The antibody covered a mostly helical surface of a helix-turn-helix protein from Pontibacter, where acidic side chains on the helices and adjoining loops lay beside a small hydrophobic patch. All structures and changes in binding described here were computed, and none was measured.

Target sequence: MIFVIVSSCSVVKQREELLKALGIKIKEARIAKGLSHVQLASEADIAVSQVWRIETGKVNVTVVTLYAIADALDVSIYELLDSSRRGI

Starting antibody Fv: VH: EVQLLESGGGVVQPGGSLRLSCAASGFIFGFYNMNWVRQAPGRGLEWVSAISSDGSSTYYADSVKGRFTISRDNSKNTLYLQMNSLRAEDTAVYYCAKARRSFTPRSRTYTIKYWGQGTLVTVSS VL: DIVMTQSPLSLPVTPGEPASISCRSSQSLLNSNGNNYLDWYLQKPGQSPQLLIYLASRRASGVPDRFSGSGSGTDFTLKISRVEAEDVGVYYCMQSLQLPLTFGQGTRLEIK

The predicted pose of the binder on its target:
Amino acid sequence: MIFVIVSSCSVVKQREELLKALGIKIKEARIAKGLSHVQLASEADIAVSQVWRIETGKVNVTVVTLYAIADALDVSIYELLDSSRRGI
Amino acid sequence: EVQLLESGGGVVQPGGSLRLSCAASGFIFGFYNMNWVRQAPGRGLEWVSAISSDGSSTYYADSVKGRFTISRDNSKNTLYLQMNSLRAEDTAVYYCAKARRSFTPRSRTYTIKYWGQGTLVTVSS
Amino acid sequence: DIVMTQSPLSLPVTPGEPASISCRSSQSLLNSNGNNYLDWYLQKPGQSPQLLIYLASRRASGVPDRFSGSGSGTDFTLKISRVEAEDVGVYYCMQSLQLPLTFGQGTRLEIK
Repeated sequence: MIFVIVSSCSVVKQREELLKALGIKIKEARIAKGLSHVQLASEADIAVSQVWRIETGKVNVTVVTLYAIADALDVSIYELLDSSRRGI
Repeated sequence: EVQLLESGGGVVQPGGSLRLSCAASGFIFGFYNMNWVRQAPGRGLEWVSAISSDGSSTYYADSVKGRFTISRDNSKNTLYLQMNSLRAEDTAVYYCAKARRSFTPRSRTYTIKYWGQGTLVTVSS
Repeated sequence: DIVMTQSPLSLPVTPGEPASISCRSSQSLLNSNGNNYLDWYLQKPGQSPQLLIYLASRRASGVPDRFSGSGSGTDFTLKISRVEAEDVGVYYCMQSLQLPLTFGQGTRLEIK
């Protein structure tokens, strides 16, 4: 019972940490390229609210949307997904 | 790394035909609009044609409409330009060019980021 | 069609000195999304064009920070803070707002 609860909470926390780390990478790249939320949203063809949710880790972004974001930011998709700072 | 390699250029008489090819690698070819851009010797750049990522829409400069046909085969990662009724003013280096970003339904992908080395077309008697 | 006009067309520069190239469009390139659809290319001798600046002011990956773009609407400027020998070539502006894509005439930058 307690072990199962702890395991489920740990998986949810790991997913939240991964999504937040991705969001931070996207935000950092956006700022470095001098794009506003509106400009990135327009270039990636997504809602401005979706940019906010992605950058704060509140949504599990699709692969297609991630490609569109990477292209809008003129960065490699692998640069956004680089897990070296997250550990393994 | 993105690579674009044009072929099919050569010398042809006025009124003749050539078919240019562009072999693409290093990206998901079917995600991107593609372009042909040409440059006459000693001259500036002129956009020639574009094709949407799925091939459903084609666009041409007025100077080539009705004579040139752009096409693509996404299963072979290849872009084509069929050039008919060639004229002396069509003499140029022809560049295959890839859009900077992937196609999306509501935005245009007109910025060109990657260019091939070009292939020379000479139309001469 | 949107007409793009560059000046100067020839630009001799001493290495280490700044350079500036102007580009003017016949229509506004500012979209309602806040982006200016104006791109800059360099074509070095014997090479294909390479993207330097997109959306008027964004440096493409790998472009040195001595290159900067500015402007909005119909008037745009490319600046090189300190020209180096490898910057020699022809610079083109291009509007990326609509088809047909249209280029400026080119500015030939030469080392004096």

Numbering is sequential along each chain and follows no antibody scheme. Each mutant was made from, and compared with, the best design up to that point, called the reference. Replacements were carried forward only if they improved on it.

The first mutant combined heavy-chain Ser102 to Lys, in CDR-H3, with light-chain Arg59 to Tyr, in CDR-L2. The serine had hydrogen-bonded to target Asp71 through backbone and side chain, while the arginine had only grazed target Asp74. This variant was predicted to bind no differently from the reference. The lysine kept the backbone bond and traded the side-chain bond for contact with target Val64, perhaps an even exchange. The tyrosine remained at the margin.

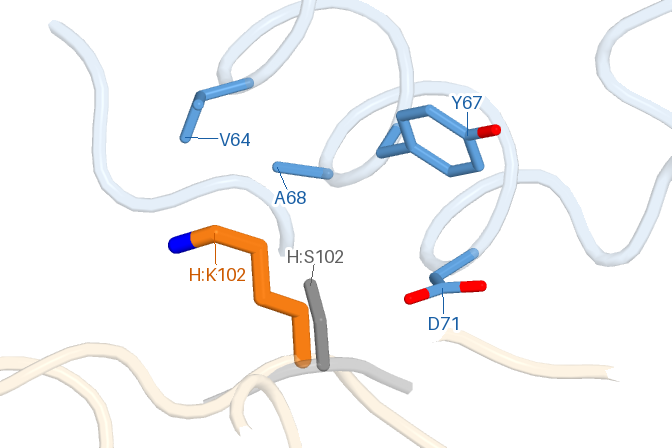
Heavy-chain Ser102 to Lys, with the old side chain in gray, the new one in orange, and target Val64, Tyr67, Ala68 and Asp71 in blue. Only one of the repeated predictions is pictured each time, with dashes for its possible hydrogen bonds; the text follows the consensus of the predictions, so the two can differ.

Light-chain Arg59 to His changed only that arginine at the fringe of target Asp74. With it in place, predicted binding was about the same as for the reference. Histidine made as little contact as arginine or tyrosine had, suggesting that this position contributed little.

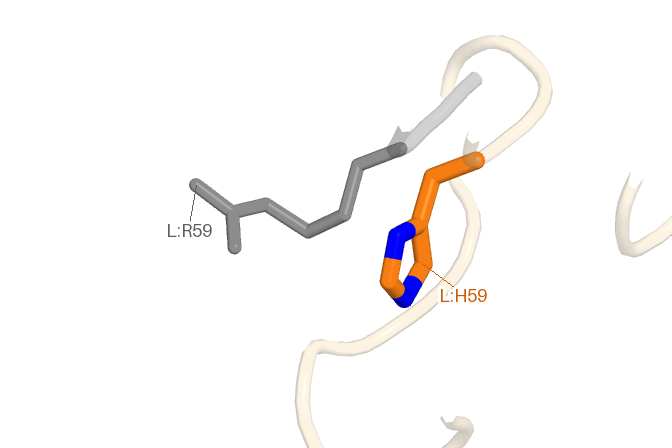
Light-chain Arg59 to His, with no target residue near enough to be drawn.

Heavy-chain Tyr32 to Trp, in CDR-H1, was paired with light-chain Tyr54 to Trp, in the framework. The former tyrosine had rested on target Asp71 and hydrogen-bonded to it, and the latter had lain against target Asp74. The computed result was no change from the reference. Both tryptophans preserved the packing, but the hydroxyl's bond disappeared, as did the backbone bond from heavy-chain Ser102 and the packing of heavy-chain Arg106 against target Asp45. A new salt bridge from heavy-chain Arg100 to target Asp71 may have compensated.

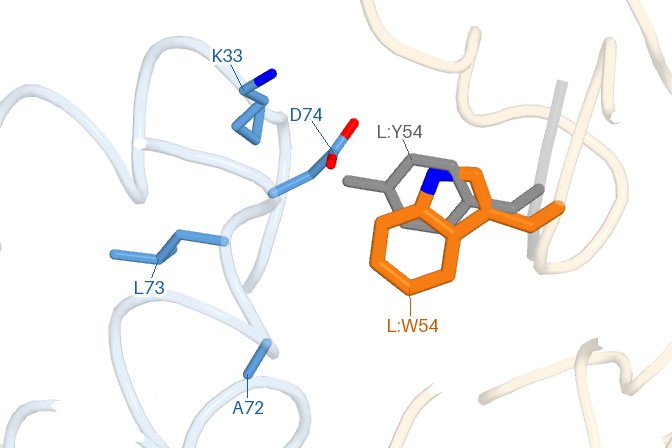
Light-chain Tyr54 to Trp beside target Lys33, Ala72, Leu73 and Asp74.

Heavy-chain Arg101 to Lys and Pro105 to Met both fell in CDR-H3. The arginine had formed a salt bridge with target Glu43, bonded to its backbone and pressed against both it and target Asp71; the proline had brushed target Asp45. The modelled interaction was unaffected. Lysine reproduced the arginine's contacts, so either long, positive side chain apparently suited this acidic site. The methionine found no lasting partner.

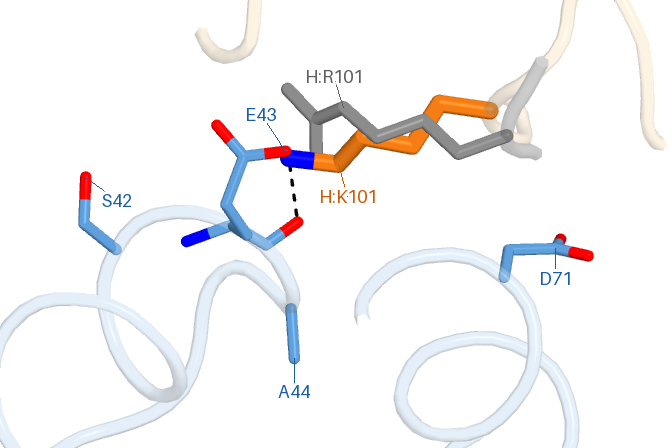
Heavy-chain Arg101 to Lys among target Ser42, Glu43, Ala44 and Asp71.

Light-chain Asn35 to Phe replaced a CDR-L1 residue that had hydrogen-bonded to target Glu43. The replacement seemed to enhance predicted affinity, and this mutant became the reference. The ring lay against target Gln39 and Glu43. Both have methylene groups beneath their polar tips, and covering these probably repaid the loss of a hydrogen bond that water could also supply.

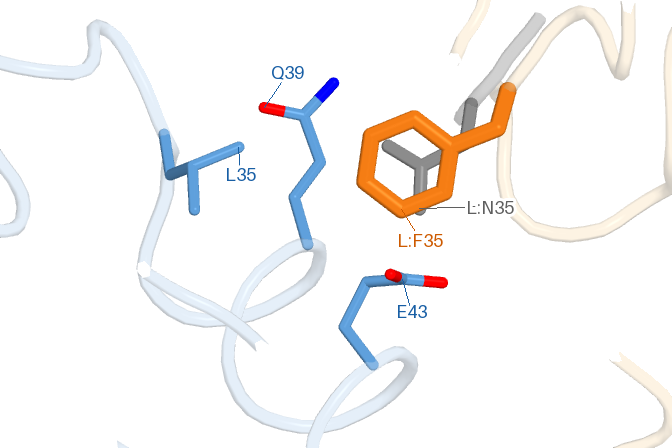
Light-chain Asn35 to Phe with target Leu35, Gln39 and Glu43.

On that background, heavy-chain Arg101 to Lys came with heavy-chain Thr109 to Ser. The arginine had engaged target Glu43 and Asp71 as before, and the threonine had made no consistent target contact. The pair was computed to be an affinity-enhancing change, and both replacements entered the reference. Lysine again matched the arginine's contacts and serine made none that persisted, so the contacts did not explain the gain. The same lysine had been part of a neutral pair earlier, and neither replacement could be credited alone.

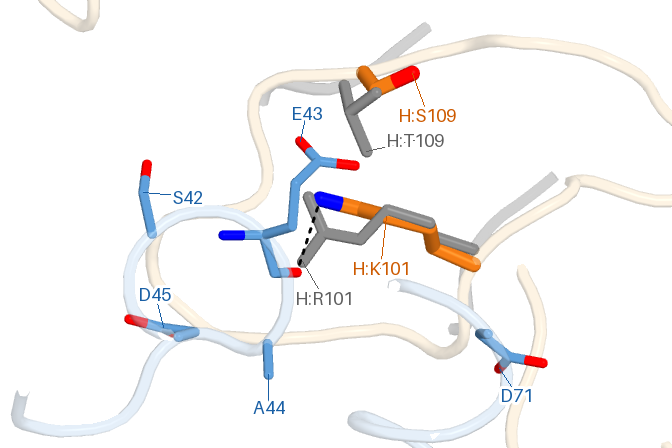
Heavy-chain Arg101 to Lys and Thr109 to Ser, with target Ser42, Glu43, Ala44, Asp45 and Asp71.

Heavy-chain Ser102 to Thr was combined with light-chain Arg58 to Gly. In this reference the serine had bonded to target Asp71 only through its backbone, while the arginine had bonded to the backbone of target Lys33 and leaned on target Leu35. The variant was a weaker predicted binder than the reference. Threonine retained the backbone bond, but glycine lost the arginine's contacts, which seemed the likelier cause. Heavy-chain Thr104 also lost its bond to target Asp45, and new light-chain contacts with target Leu35 and Glu43 apparently did not make up the difference.

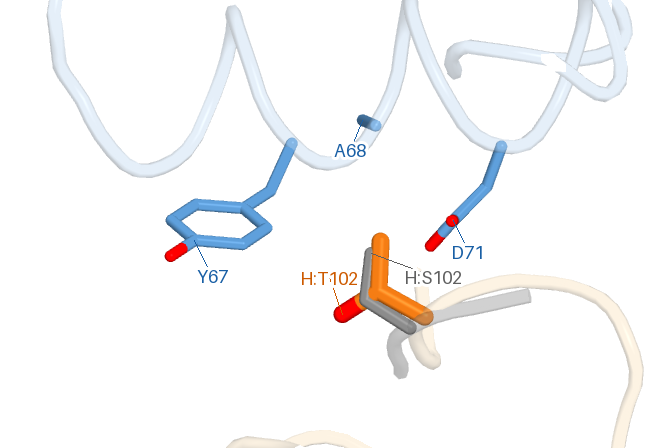
Heavy-chain Ser102 to Thr near target Tyr67, Ala68 and Asp71.

The next mutant carried heavy-chain Thr104 to Tyr and light-chain Phe35 to Asn. The threonine had touched and hydrogen-bonded to target Asp45, and the phenylalanine had covered target Gln39 and Glu43. With these replacements, modelled binding was weaker than for the reference. The tyrosine lay on target Val64 and Ala68 instead, and the asparagine scarcely reached target Glu43. Heavy-chain Arg106 lost its packing and salt bridge with target Asp45, and heavy-chain Lys101 came off target Asp71. Removing the favorable phenylalanine plausibly explained part of the decline, leaving the tyrosine's own effect uncertain.

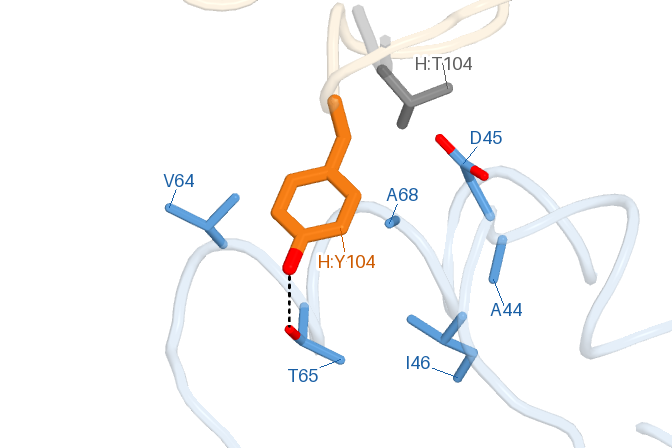
Heavy-chain Thr104 to Tyr amid target residues including Asp45, Val64 and Ala68.

Heavy-chain Arg106 to His altered a residue that had held target Asp45 through packing, a backbone hydrogen bond and a salt bridge. The prediction showed no change from the reference. Histidine kept everything but the salt bridge, implying that this charge pair added little, as is common where water competes for the charges.

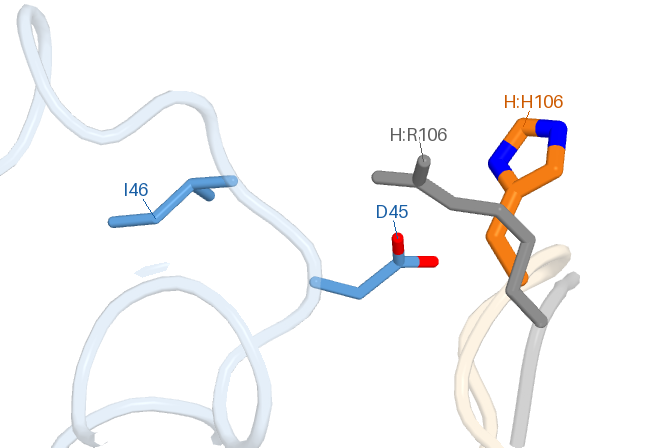
Heavy-chain Arg106 to His beside target Asp45 and Ile46.

Light-chain Tyr54 to Arg and Ser61 to His both concerned target Asp74. The tyrosine had rested against it, and the serine had hydrogen-bonded to it in a network involving backbone and side-chain atoms. The predicted interaction suffered. Arginine formed salt bridges with target Glu43 and Asp74 and bonded to the backbone of target Ala72, but histidine had no stable contact, and heavy-chain Lys101 left target Asp71. The serine's close-fitting bonds may have been worth more than the added charge pairs.

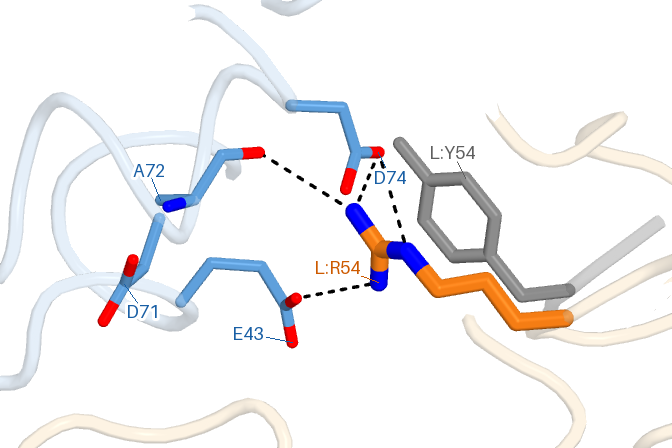
Light-chain Tyr54 to Arg with target Glu43, Asp71, Ala72 and Asp74.

Heavy-chain Tyr32 to Ala and light-chain Ser61 to Tyr replaced hydrogen-bonding partners of target Asp71 and Asp74, respectively. Together they seemed to diminish computed affinity. Alanine fell short of the target, and the new tyrosine kept only its backbone bond to target Asp74. Heavy-chain Lys101 again lost contact with target Asp71, although packing appeared elsewhere on target Val64 and Leu35. A looser hold on both aspartates was the likely cause, with each replacement's share unknown.

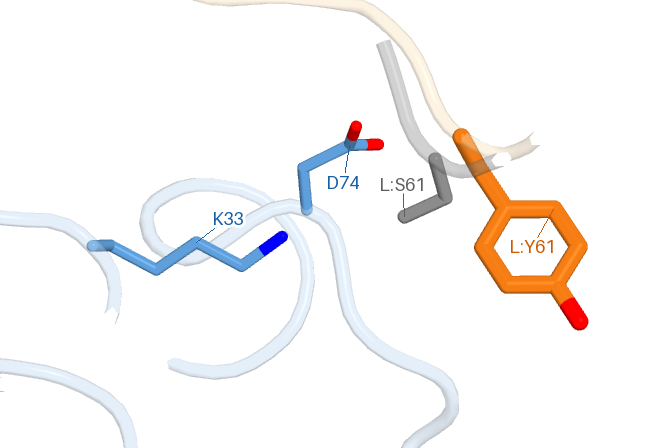
Light-chain Ser61 to Tyr near target Lys33 and Asp74.

Heavy-chain Arg100 to Leu was made alongside light-chain Ser61 to Arg. The original arginine had formed a salt bridge with target Glu43, and the serine had supplied the network around target Asp74. In the modelled complex, this was an affinity-reducing change. Leucine only skimmed target Asp71 and Asp74, while the new arginine kept just the backbone bond to target Asp74 and paired with target Glu79. That salt bridge, and a new bond from light-chain Tyr37 to target Glu43, apparently did not offset the losses.

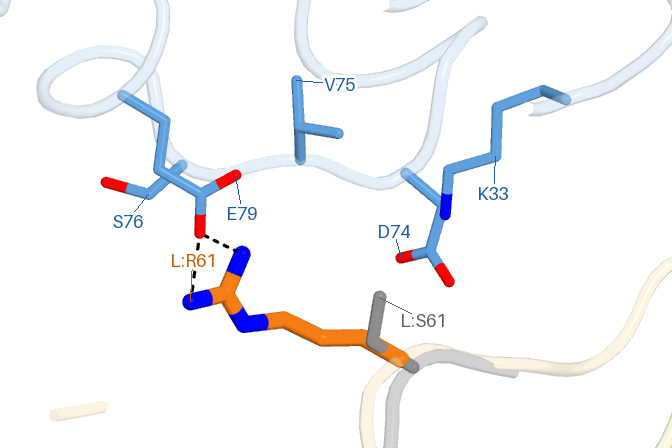
Light-chain Ser61 to Arg with target Lys33, Asp74, Val75, Ser76 and Glu79.

Heavy-chain Lys101 to Arg and light-chain Phe35 to Asn restored two starting residues. The lysine had engaged target Glu43 and Asp71, and the ring had lain over target Gln39 and Glu43. This variant was expected to be a weaker binder than the reference. Asparagine regained its hydrogen bond, but arginine, though still on target Glu43, lacked the salt bridge and the contact with target Asp71. Light-chain Arg58 also lost its bond to target Lys33. The result fitted a useful role for the phenylalanine without isolating that of the lysine.

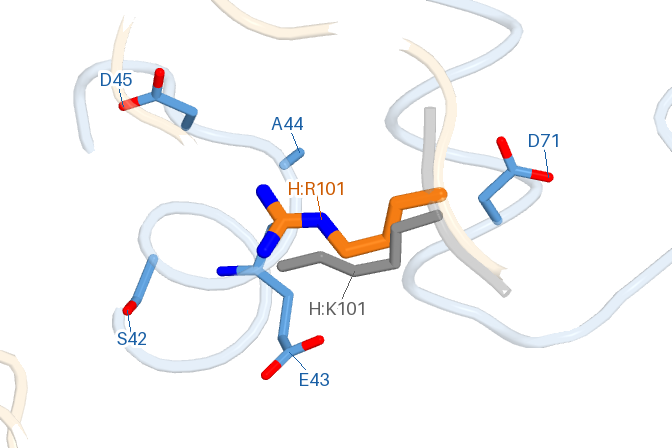
Heavy-chain Lys101 to Arg among target Ser42, Glu43, Ala44, Asp45 and Asp71.

Heavy-chain Ile28 to Thr, in CDR-H1, accompanied heavy-chain Pro105 to Asn. The isoleucine had sat against target Tyr67, and the proline had lightly touched target Asp45. With both in place, predicted binding was far weaker than for the reference. Threonine hydrogen-bonded to target Tyr67 in place of the packing, asparagine made no persistent contact, and neighboring heavy-chain Thr104 let go of target Asp45. Lost hydrophobic contact and a disturbed CDR-H3 could both have contributed, although the earlier methionine mutant suggested that proline itself was not essential.

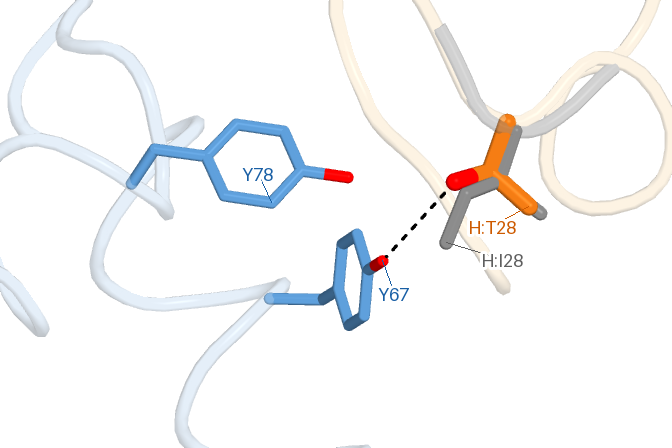
Heavy-chain Ile28 to Thr near target Tyr67 and Tyr78, with the old binder laid onto the new pose.

Heavy-chain Ser102 to Ile was paired with light-chain Ala60 to Ile. The serine had made its backbone bond to target Asp71, and the alanine had hardly met target Asp74. The computed result was an improvement on the reference, and both replacements were kept. Heavy-chain Ile102 preserved the backbone bond and settled against target Val64, Tyr67 and Ala68. Light-chain Ile60 stayed peripheral, though adjacent light-chain Ser61 gained a bond to target Lys33. Covering the hydrophobic patch more fully than lysine or threonine had was a plausible explanation, but neither replacement was tested alone.

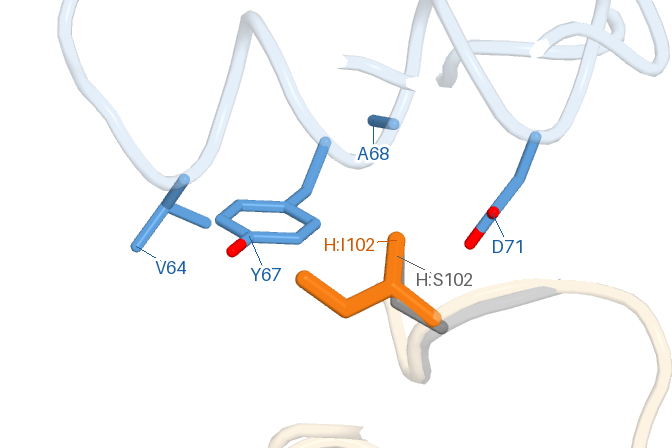
Heavy-chain Ser102 to Ile with target Val64, Tyr67, Ala68 and Asp71.

Heavy-chain Tyr32 to Ile replaced the ring that had rested on target Asp71 and hydrogen-bonded to it. The modelled interaction suffered relative to the new reference. Isoleucine held no steady contact with the target. Since tryptophan had kept the packing in a neutral mutant and alanine had lost it in a weaker one, the position probably needed the reach of a large aromatic side chain.

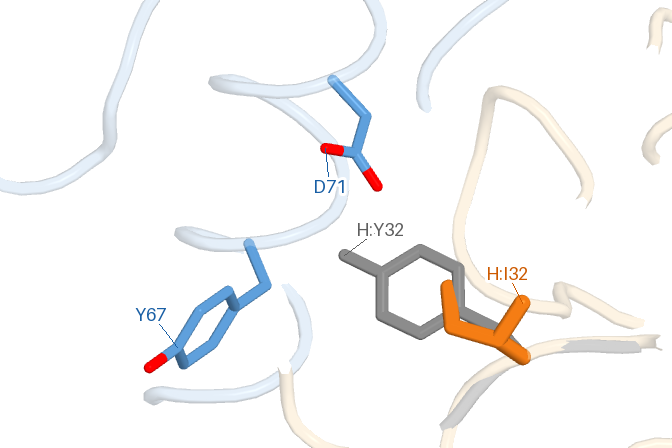
Heavy-chain Tyr32 to Ile beside target Tyr67 and Asp71.

The best design overall carried heavy-chain Arg101 to Lys, Ser102 to Ile and Thr109 to Ser, with light-chain Asn35 to Phe and Ala60 to Ile. It was predicted to bind far better than the starting antibody, and its interface was modelled with moderate confidence.

Final antibody Fv: VH: EVQLLESGGGVVQPGGSLRLSCAASGFIFGFYNMNWVRQAPGRGLEWVSAISSDGSSTYYADSVKGRFTISRDNSKNTLYLQMNSLRAEDTAVYYCAKARKIFTPRSRSYTIKYWGQGTLVTVSS VL: DIVMTQSPLSLPVTPGEPASISCRSSQSLLNSNGFNYLDWYLQKPGQSPQLLIYLASRRISGVPDRFSGSGSGTDFTLKISRVEAEDVGVYYCMQSLQLPLTFGQGTRLEIK

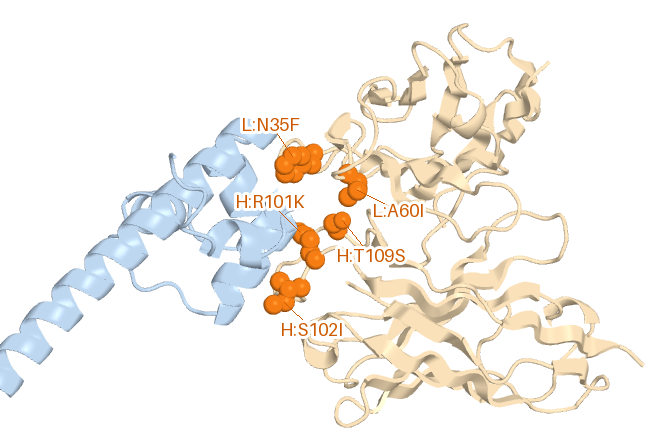
The whole final complex, with the target in pale blue, the binder in pale orange and the side chains that differ from the start as orange spheres.

The predictions favored a binder that kept polar partners on the target's acidic residues and added nonpolar packing beside them. That meant positive side chains at heavy-chain 100 and 101 facing target Glu43, an aromatic at heavy-chain 32 on target Asp71, and a small hydrogen-bonding serine at light-chain 61 on target Asp74, which also paired with the untested heavy-chain Lys113. Heavy-chain Thr104 and Arg106 held target Asp45, though the arginine's charge appeared dispensable. The favored packing came from phenylalanine at light-chain 35 over target Gln39 and Glu43, the only gain traced to a single replacement, and from isoleucines at heavy-chain 28 and 102 around target Tyr67.

The predictions argued against a shorter, nonaromatic residue at heavy-chain 32. On the less certain evidence of paired replacements, they also disfavored enlarging light-chain Ser61, stripping the side chain from light-chain Arg58, removing the charge of heavy-chain Arg100 and, most strongly, making heavy-chain 28 and 105 polar together. Acidic as this surface was, new salt bridges brought no predicted gain when they came at the expense of existing contacts.